# Tuning an antibody Fv against a DUF3240 domain protein

The starting design is an antibody Fv whose loops sit across a helix and a neighbouring loop and strand of the target, a DUF3240 domain-containing protein from Pseudomonadota. All structures and effects here come from computer prediction, and real binding may differ.

Target: MADFCLTLICPPTVEEKLLDVLLANAGSEVFTSTPTHSHGSGQQRLSATEQVMGRSRAMQVSVLLTTEELEQLRALLQRDFAGTGVRYWATPLALDGEFA

Starting Fv: VH: EVQLVESGGVLVKPGGSLKLSCAASGFTSRNFLDSWVRQTPEKRLEWVATIYDPLGYIYYTDDVKGRFTVSRDNARNNLFLQMSHLRSEDTGIYYCSRFVIKTKLFFWGRGTTLTVSS VL: DIQMTQSPTSLSVSVGETVTITCRISENVYNALAWYQQKEGKSPQLLVYAASNLADGVPSRFSGSGSGTQYSLKINSLQSEDFGNYYCQHYGLHPWTFGGGTKVEIK

Numbering is sequential along each chain. Binder residues are marked VH or VL, and unmarked residues belong to the target.

VH covers Leu23 and Ala24 on the helix and the stretch from Gly27 to Ser33, while VL reaches Lys17, Asp20, Val21 and, on a second helix, Leu76 and Asp80. Each mutant is built on the best design so far, the parent, and compared with it.

## The heavy-chain loops and CDR-L3

The first mutant combines VH asparagine 31 to lysine, VH leucine 33 to aspartate and VH lysine 102 to arginine, and predicted affinity goes down. In the parent, VH Asn31 hydrogen bonds to the backbone of Ser28 and Glu29, VH Leu33 rests on Leu23, and VH Lys102 lies against Glu29. The mutant cannot be placed reliably, so its contacts are unknown. A carboxylate beside the greasy Leu23 is one plausible cost.

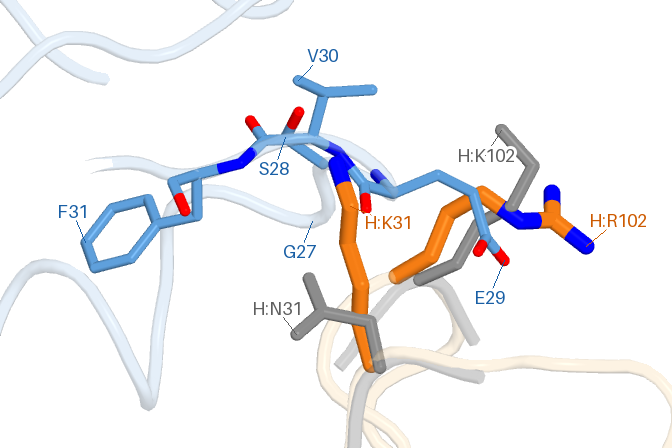
VH asparagine 31 to lysine and lysine 102 to arginine, laid onto the parent's pose near Ser28 and Glu29, with old side chains gray, new ones orange and target residues blue. Throughout, dashed lines are the polar contacts of just the one model drawn; the text goes by what most predictions agree on, which may be fewer bonds.

Once VH arginine 30 to lysine, VH leucine 55 to lysine and VL leucine 93 to phenylalanine are introduced, the modelled interaction weakens. The parent pairs VH Arg30 with Glu98, sets VH Leu55 against Phe31, Thr32 and Ser33, and leans VL Leu93 on Lys17. Again there is no dependable pose, though a charge may suit the patch around Phe31 poorly.

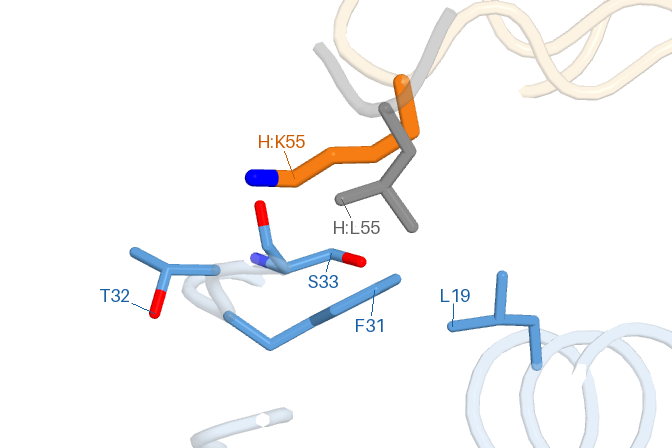
VH leucine 55 to lysine beside the target's Leu19, Phe31, Thr32 and Ser33.

With VH leucine 55 to serine and VH isoleucine 101 to asparagine, the complex is predicted to weaken. Both replace hydrophobic side chains with polar ones, the first over the strand and the second where VH Ile101 covers Gly27. Lost nonpolar packing is a reasonable guess, but the pose is too uncertain to confirm it.

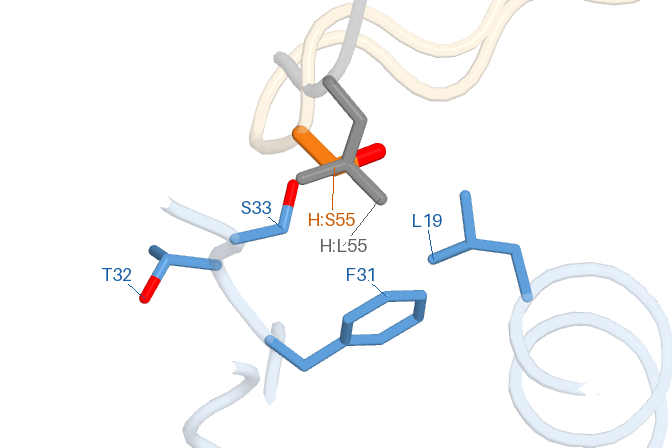
VH leucine 55 to serine near the target's Phe31, Thr32 and Ser33.

The mutant carrying VH tyrosine 57 to arginine, VH phenylalanine 99 to tyrosine and VL leucine 93 to valine shows a predicted gain in affinity. VH Arg57 turns a hydrogen bond with Asp20 into a salt bridge and also lies along Leu19. VH Tyr99 stays on Ala24 and adds a hydrogen bond to its backbone, while the shorter VL Val93 only grazes Lys17 and Asp20. Arginine makes sense beside an acidic helix, although no single mutation can take the credit. All three carry forward.

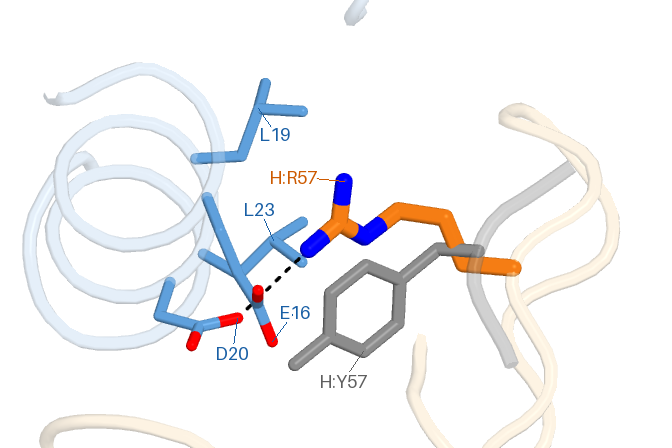
VH tyrosine 57 to arginine with the target's Glu16, Leu19, Asp20 and Leu23.

Relative to this parent, VH leucine 55 to asparagine with VH tyrosine 99 to tryptophan makes the predicted interaction much weaker. No trustworthy pose emerges. Asparagine puts a polar group where leucine meets Thr32 and Ser33, and tryptophan may be too bulky over Ala24, where it also lacks the hydroxyl of tyrosine.

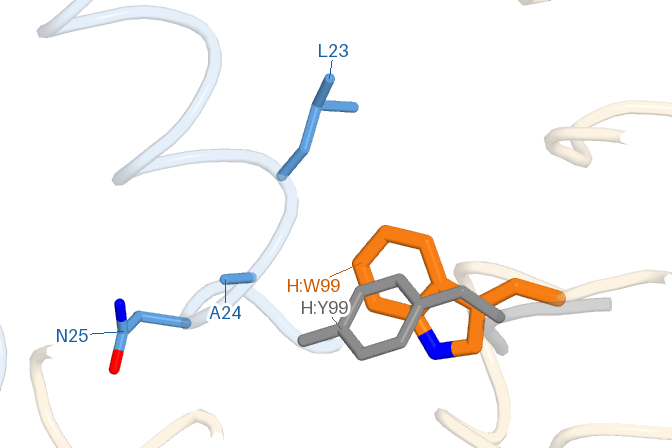
VH tyrosine 99 to tryptophan beside the target's Leu23, Ala24 and Asn25.

Given VH leucine 55 to phenylalanine and VH tyrosine 99 to phenylalanine, the Fv is expected to bind better. VH Phe55 reaches Phe31 as well as Thr32 and Ser33, which fits a preference for a broad nonpolar side chain there. VH Phe99, the starting residue again, keeps its contact with Ala24 but gives up the hydrogen bond, so that bond appears dispensable. This is the new parent.

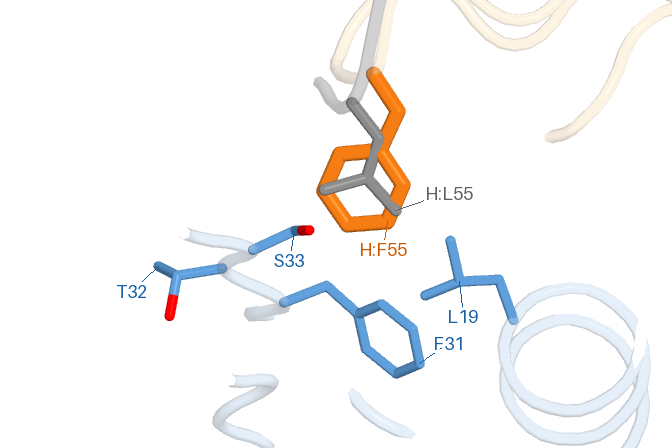
VH leucine 55 to phenylalanine with the target's Leu19, Phe31, Thr32 and Ser33.

For VH asparagine 31 to tyrosine alone, predicted affinity drops. The ring lies against Glu29 and Val30, but the hydrogen bonds to the backbone of Ser28 and Glu29 disappear. VH Phe55 also loses Ser33, while VL Val93 picks up Lys17. The small amide probably fits this exposed backbone in a way that extra packing cannot replace.

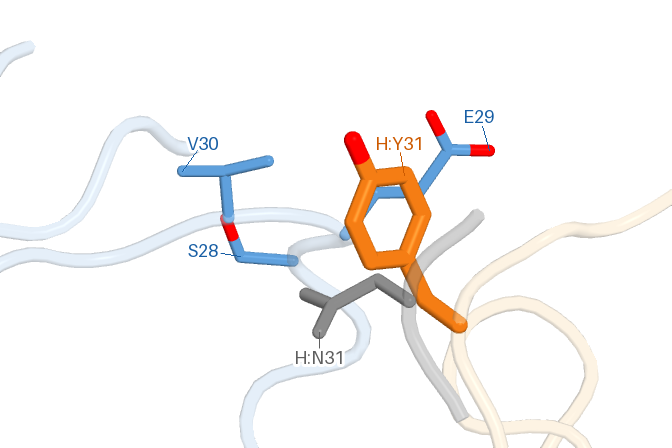
VH asparagine 31 to tyrosine near the target's Ser28, Glu29 and Val30.

## The light-chain loops and the two helices

Once VL alanine 51 to isoleucine is introduced, the predicted interaction strengthens greatly. Neither side chain at this CDR-L2 position makes lasting contact with the target. The new contacts appear elsewhere: VL Asn31 settles against Leu76 and hydrogen bonds to Arg79, and VH Tyr59 meets Glu16. The larger side chain may brace CDR-L1 or shift how the Fv sits, though the contacts do not reveal the mechanism. The mutation carries forward.

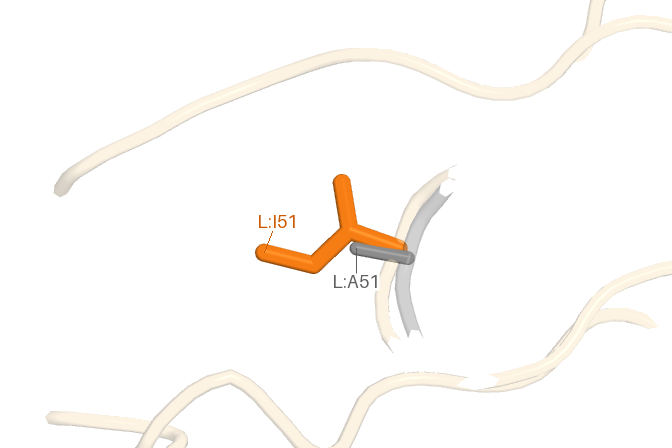
VL alanine 51 to isoleucine, with no target residue close enough to be drawn.

Owing to VH asparagine 31 to glutamine and VL tyrosine 30 to arginine, the modelled complex weakens sharply. The longer VH Gln31 loses the backbone hydrogen bonds and merely brushes Glu29 and Phe31. In this parent, VL Tyr30 sits among Lys17, Val21, Asp80 and Phe81, and its backbone bonds to Asn25. Arginine gains a salt bridge to Asp80 and touches Leu76, but leaves Val21 and Phe81 and brings positive charge close to Lys17. VL Asn28 also lets go of Asp80, and VL Asn31 of Leu76 and Arg79.

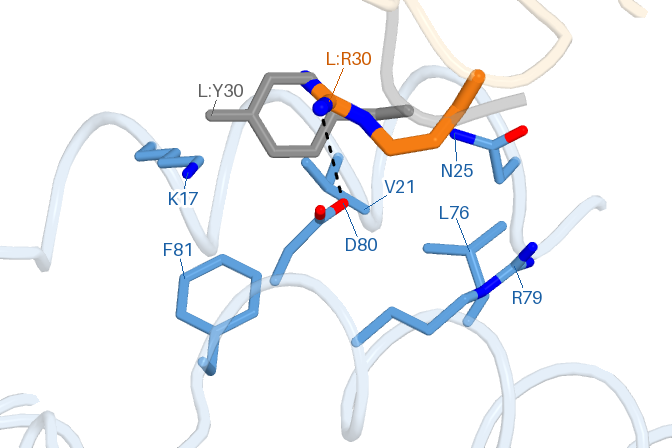
VL tyrosine 30 to arginine among the target's Lys17, Val21, Leu76, Asp80 and Phe81.

The single mutant VL tyrosine 30 to glycine gives a large predicted loss in affinity. Glycine makes only faint contact with Leu76, Arg79 and Asp80, and the same contacts from VL Asn28 and VL Asn31 vanish. The ring thus seems both to fill the space between the helices and to steady the rest of CDR-L1.

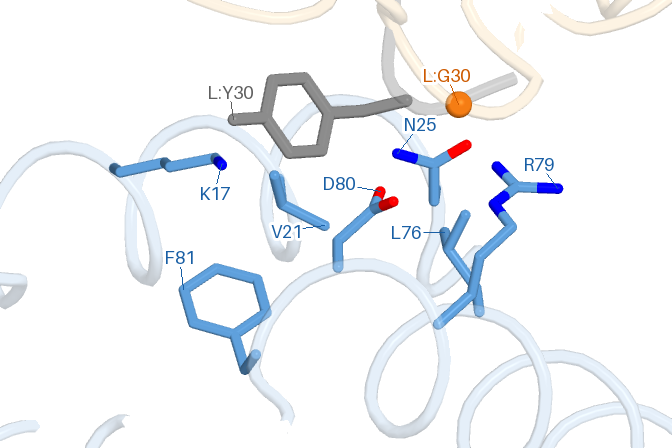
VL tyrosine 30 to glycine near the target's Lys17, Val21, Asp80 and Phe81.

Relative to the parent, VL asparagine 28 to threonine leaves the predicted interaction about the same. Threonine keeps the hydrogen bond to Asp80 and adds some packing against it, suggesting that either small hydrogen-bond donor will serve. The parent keeps asparagine.

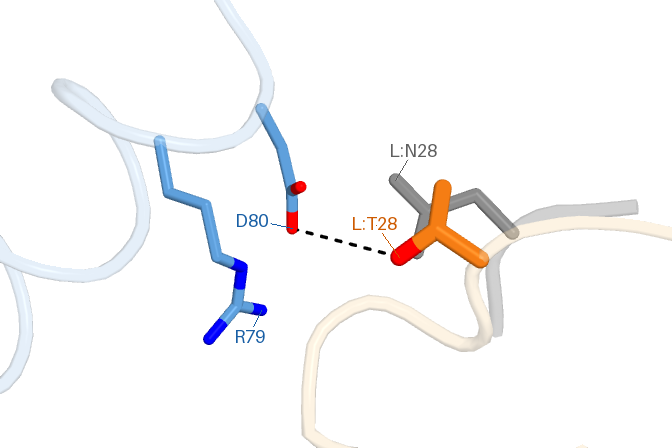
VL asparagine 28 to threonine beside the target's Arg79 and Asp80.

Given VL asparagine 31 to leucine and VL tyrosine 91 to phenylalanine, the Fv is expected to bind far worse. VL Phe91 still covers Ala24. VL Leu31 forms a backbone hydrogen bond to Asn25, but loses Leu76 and has no polar side chain to offer Arg79. VL Asn28 also loses Asp80, and VL Tyr30 loses Lys17 and Asn25. That points toward a disturbed CDR-L1, without clearing the other mutation.

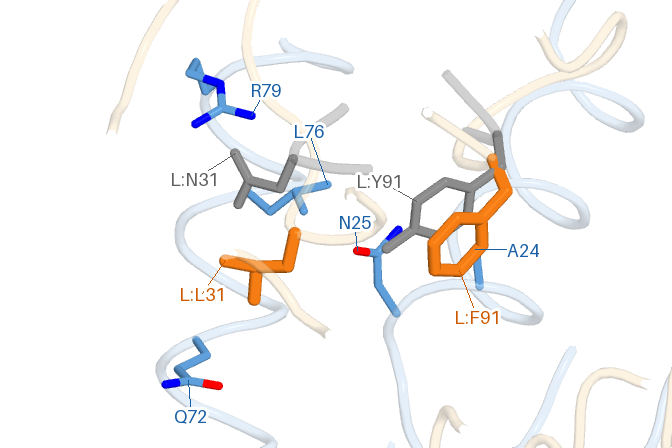
VL asparagine 31 to leucine and tyrosine 91 to phenylalanine with the target's Ala24, Asn25, Leu76 and Arg79.

## CDR-H3, CDR-L3 and their neighbours

For VH lysine 102 to aspartate, VH lysine 104 to methionine and VL valine 93 to asparagine together, predicted affinity falls steeply. VH Asp102 sets one negative charge against another at Glu29. VH Met104 still touches Asn25 but loses the lysine's hydrogen bond to its backbone, and VL Asn93 shifts from Asp20 to Lys17. The backbone hydrogen bond between VL Gly92 and Val21 goes too, as do contacts with Ser33 and Glu16. Charge repulsion is a likely contributor among several.

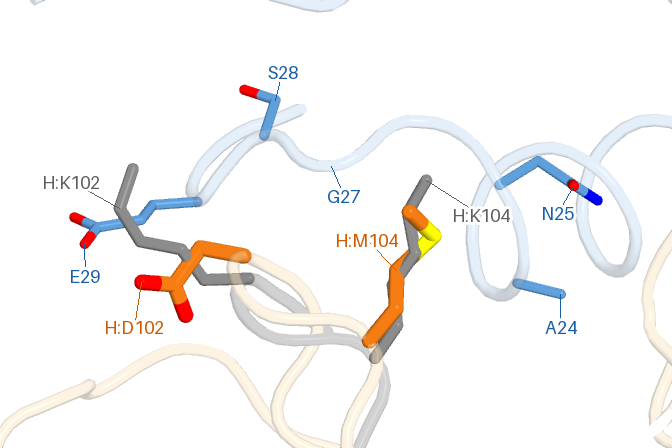
VH lysine 104 to methionine and lysine 102 to aspartate near the target's Asn25 and Glu29.

Once VH arginine 30 to serine, VH isoleucine 101 to phenylalanine and VL valine 93 to isoleucine are in place, the computed interaction weakens. Serine gives up the salt bridge to Glu98, and VH Phe101 lies on Leu23 instead of Gly27. Meanwhile VH Leu33 loses Leu23 and VH Asn31 loses its bond to Ser28, so the ring may be crowding its neighbours. VL Ile93 meets Asp20 just as valine does.

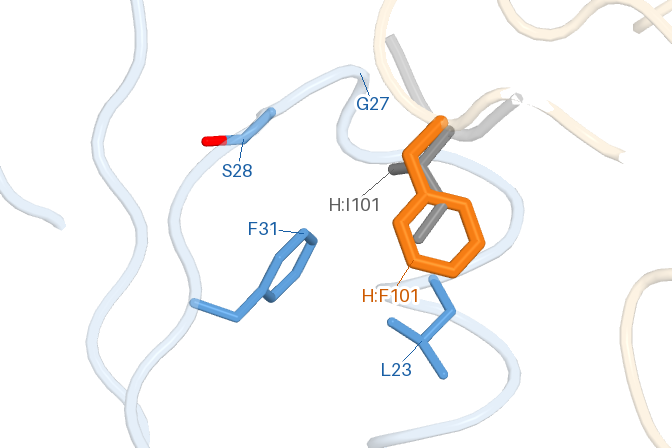
VH isoleucine 101 to phenylalanine with the target's Leu23, Gly27, Ser28 and Phe31.

With VH isoleucine 101 to proline and VL tyrosine 91 to phenylalanine, the complex is predicted to weaken greatly. Proline only skims Leu23, Gly27 and Ser28, and may constrain CDR-H3. VL Phe91 stays on Ala24, but VL Gly92 loses its bond to Val21. VH Tyr59 trades a hydrogen bond with Asp20 for one with Glu16, and VH Arg57 pairs with Asp20, evidently without making up the difference. Since VL Phe91 appears in two much poorer mutants, the missing hydroxyl may matter, but it is never tested alone.

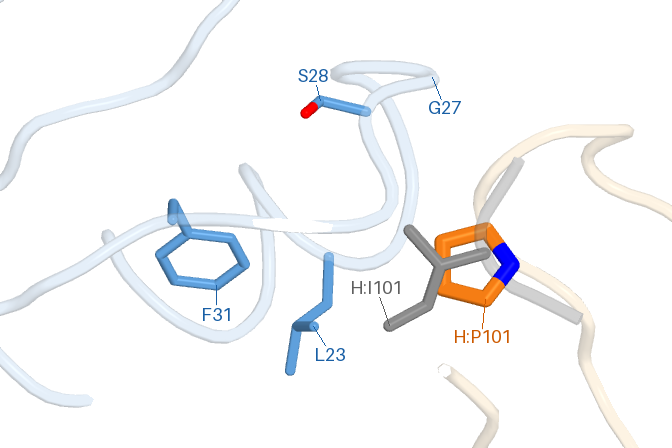
VH isoleucine 101 to proline near the target's Leu23, Gly27 and Ser28.

## CDR-L1 and the surrounding loops

Pairing VL tyrosine 30 to phenylalanine with VL tyrosine 91 to proline brings a large predicted loss in affinity. VL Phe30 reproduces the tyrosine's contacts. VL Pro91, however, hardly reaches Ala24, and its neighbour VL Gly92 loses the bond to Val21. Proline is therefore the likelier cause, perhaps by removing the ring and reshaping CDR-L3.

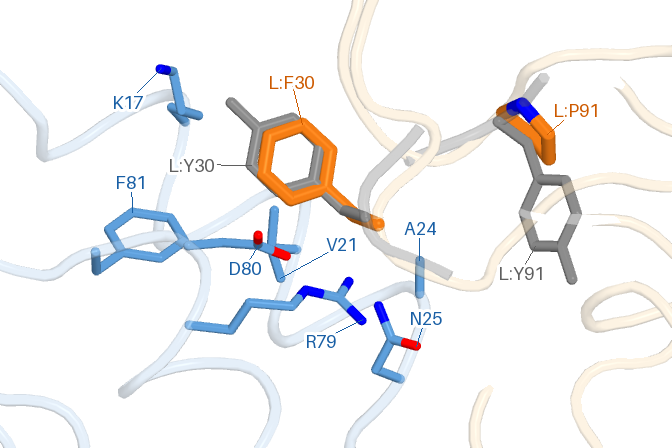
VL tyrosine 30 to phenylalanine and tyrosine 91 to proline with the target's Lys17, Val21, Ala24 and Phe81.

Relative to the parent, VH serine 29 to glutamate, VL tyrosine 30 to leucine and VL asparagine 31 to tyrosine make the predicted interaction far weaker. The model finds no reliable placement, so explanations are tentative. The glutamate adds negative charge near Glu29, which the serine only brushes, while the VL mutations remove the ring between the helices and the amide that bonds to Arg79.

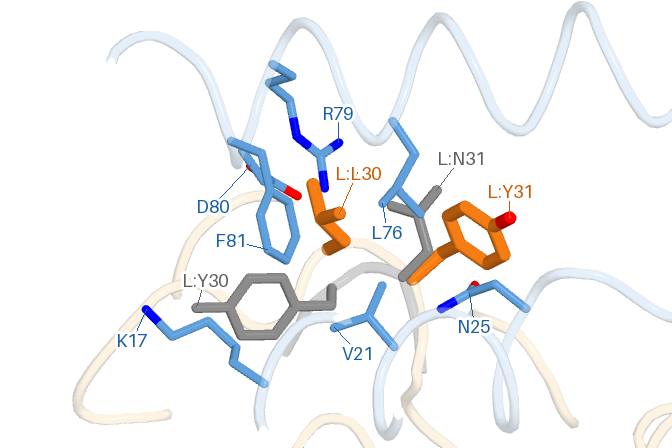
VL tyrosine 30 to leucine and asparagine 31 to tyrosine, laid onto the parent's pose near the target's Val21, Leu76, Arg79 and Phe81.

## The resulting Fv and what the target favors

The best design differs from the start by VH leucine 55 to phenylalanine, VH tyrosine 57 to arginine, VL alanine 51 to isoleucine and VL leucine 93 to valine. It is predicted to bind far better than the start, and its interface is modelled with confidence.

Final Fv: VH: EVQLVESGGVLVKPGGSLKLSCAASGFTSRNFLDSWVRQTPEKRLEWVATIYDPFGRIYYTDDVKGRFTVSRDNARNNLFLQMSHLRSEDTGIYYCSRFVIKTKLFFWGRGTTLTVSS VL: DIQMTQSPTSLSVSVGETVTITCRISENVYNALAWYQQKEGKSPQLLVYAISNLADGVPSRFSGSGSGTQYSLKINSLQSEDFGNYYCQHYGVHPWTFGGGTKVEIK

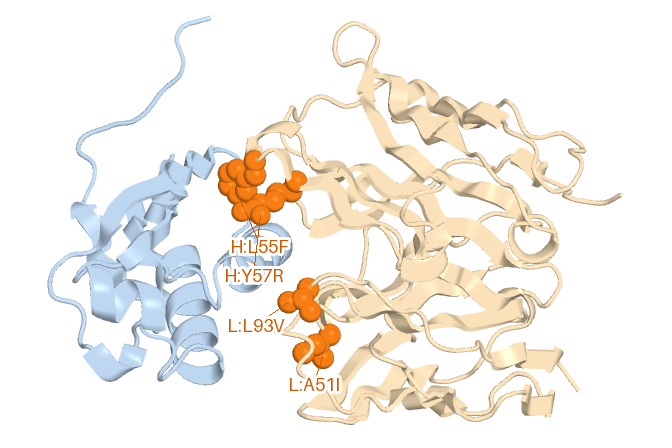
The whole final complex, with the target pale blue, the binder pale orange and side chains that differ from the start as orange spheres.

The clearest predicted preferences come from single mutants: tyrosine at VL 30 between the helices, asparagine at VH 31 against the backbone of Ser28 and Glu29, and isoleucine at VL 51, away from direct contact. VL 28 accepts asparagine or threonine opposite Asp80.

Less directly, the predictions favor nonpolar cover from VH Phe55 over Leu19 and the Phe31 strand, VH Leu33 on Leu23 and VH Ile101 on Gly27, with VH Phe99 and VL Tyr91 on Ala24. They favor positive side chains facing the acidic sites: VH Arg30 at Glu98, VH Lys102 at Glu29 and VH Arg57, which in the final model pairs with Glu15. Hydrogen bonds complete the interface, from VL Asn31 to Arg79, VH Lys104 to Asn25, VL Gly92 to Val21, and VH Tyr59 and VL His94 to Asp20.

Although these changes were mostly tested in combination, the predictions argue against polar or charged residues at VH 55, acids near Glu29, arginine at VL 30 beside Lys17, and proline at VH 101 or VL 91.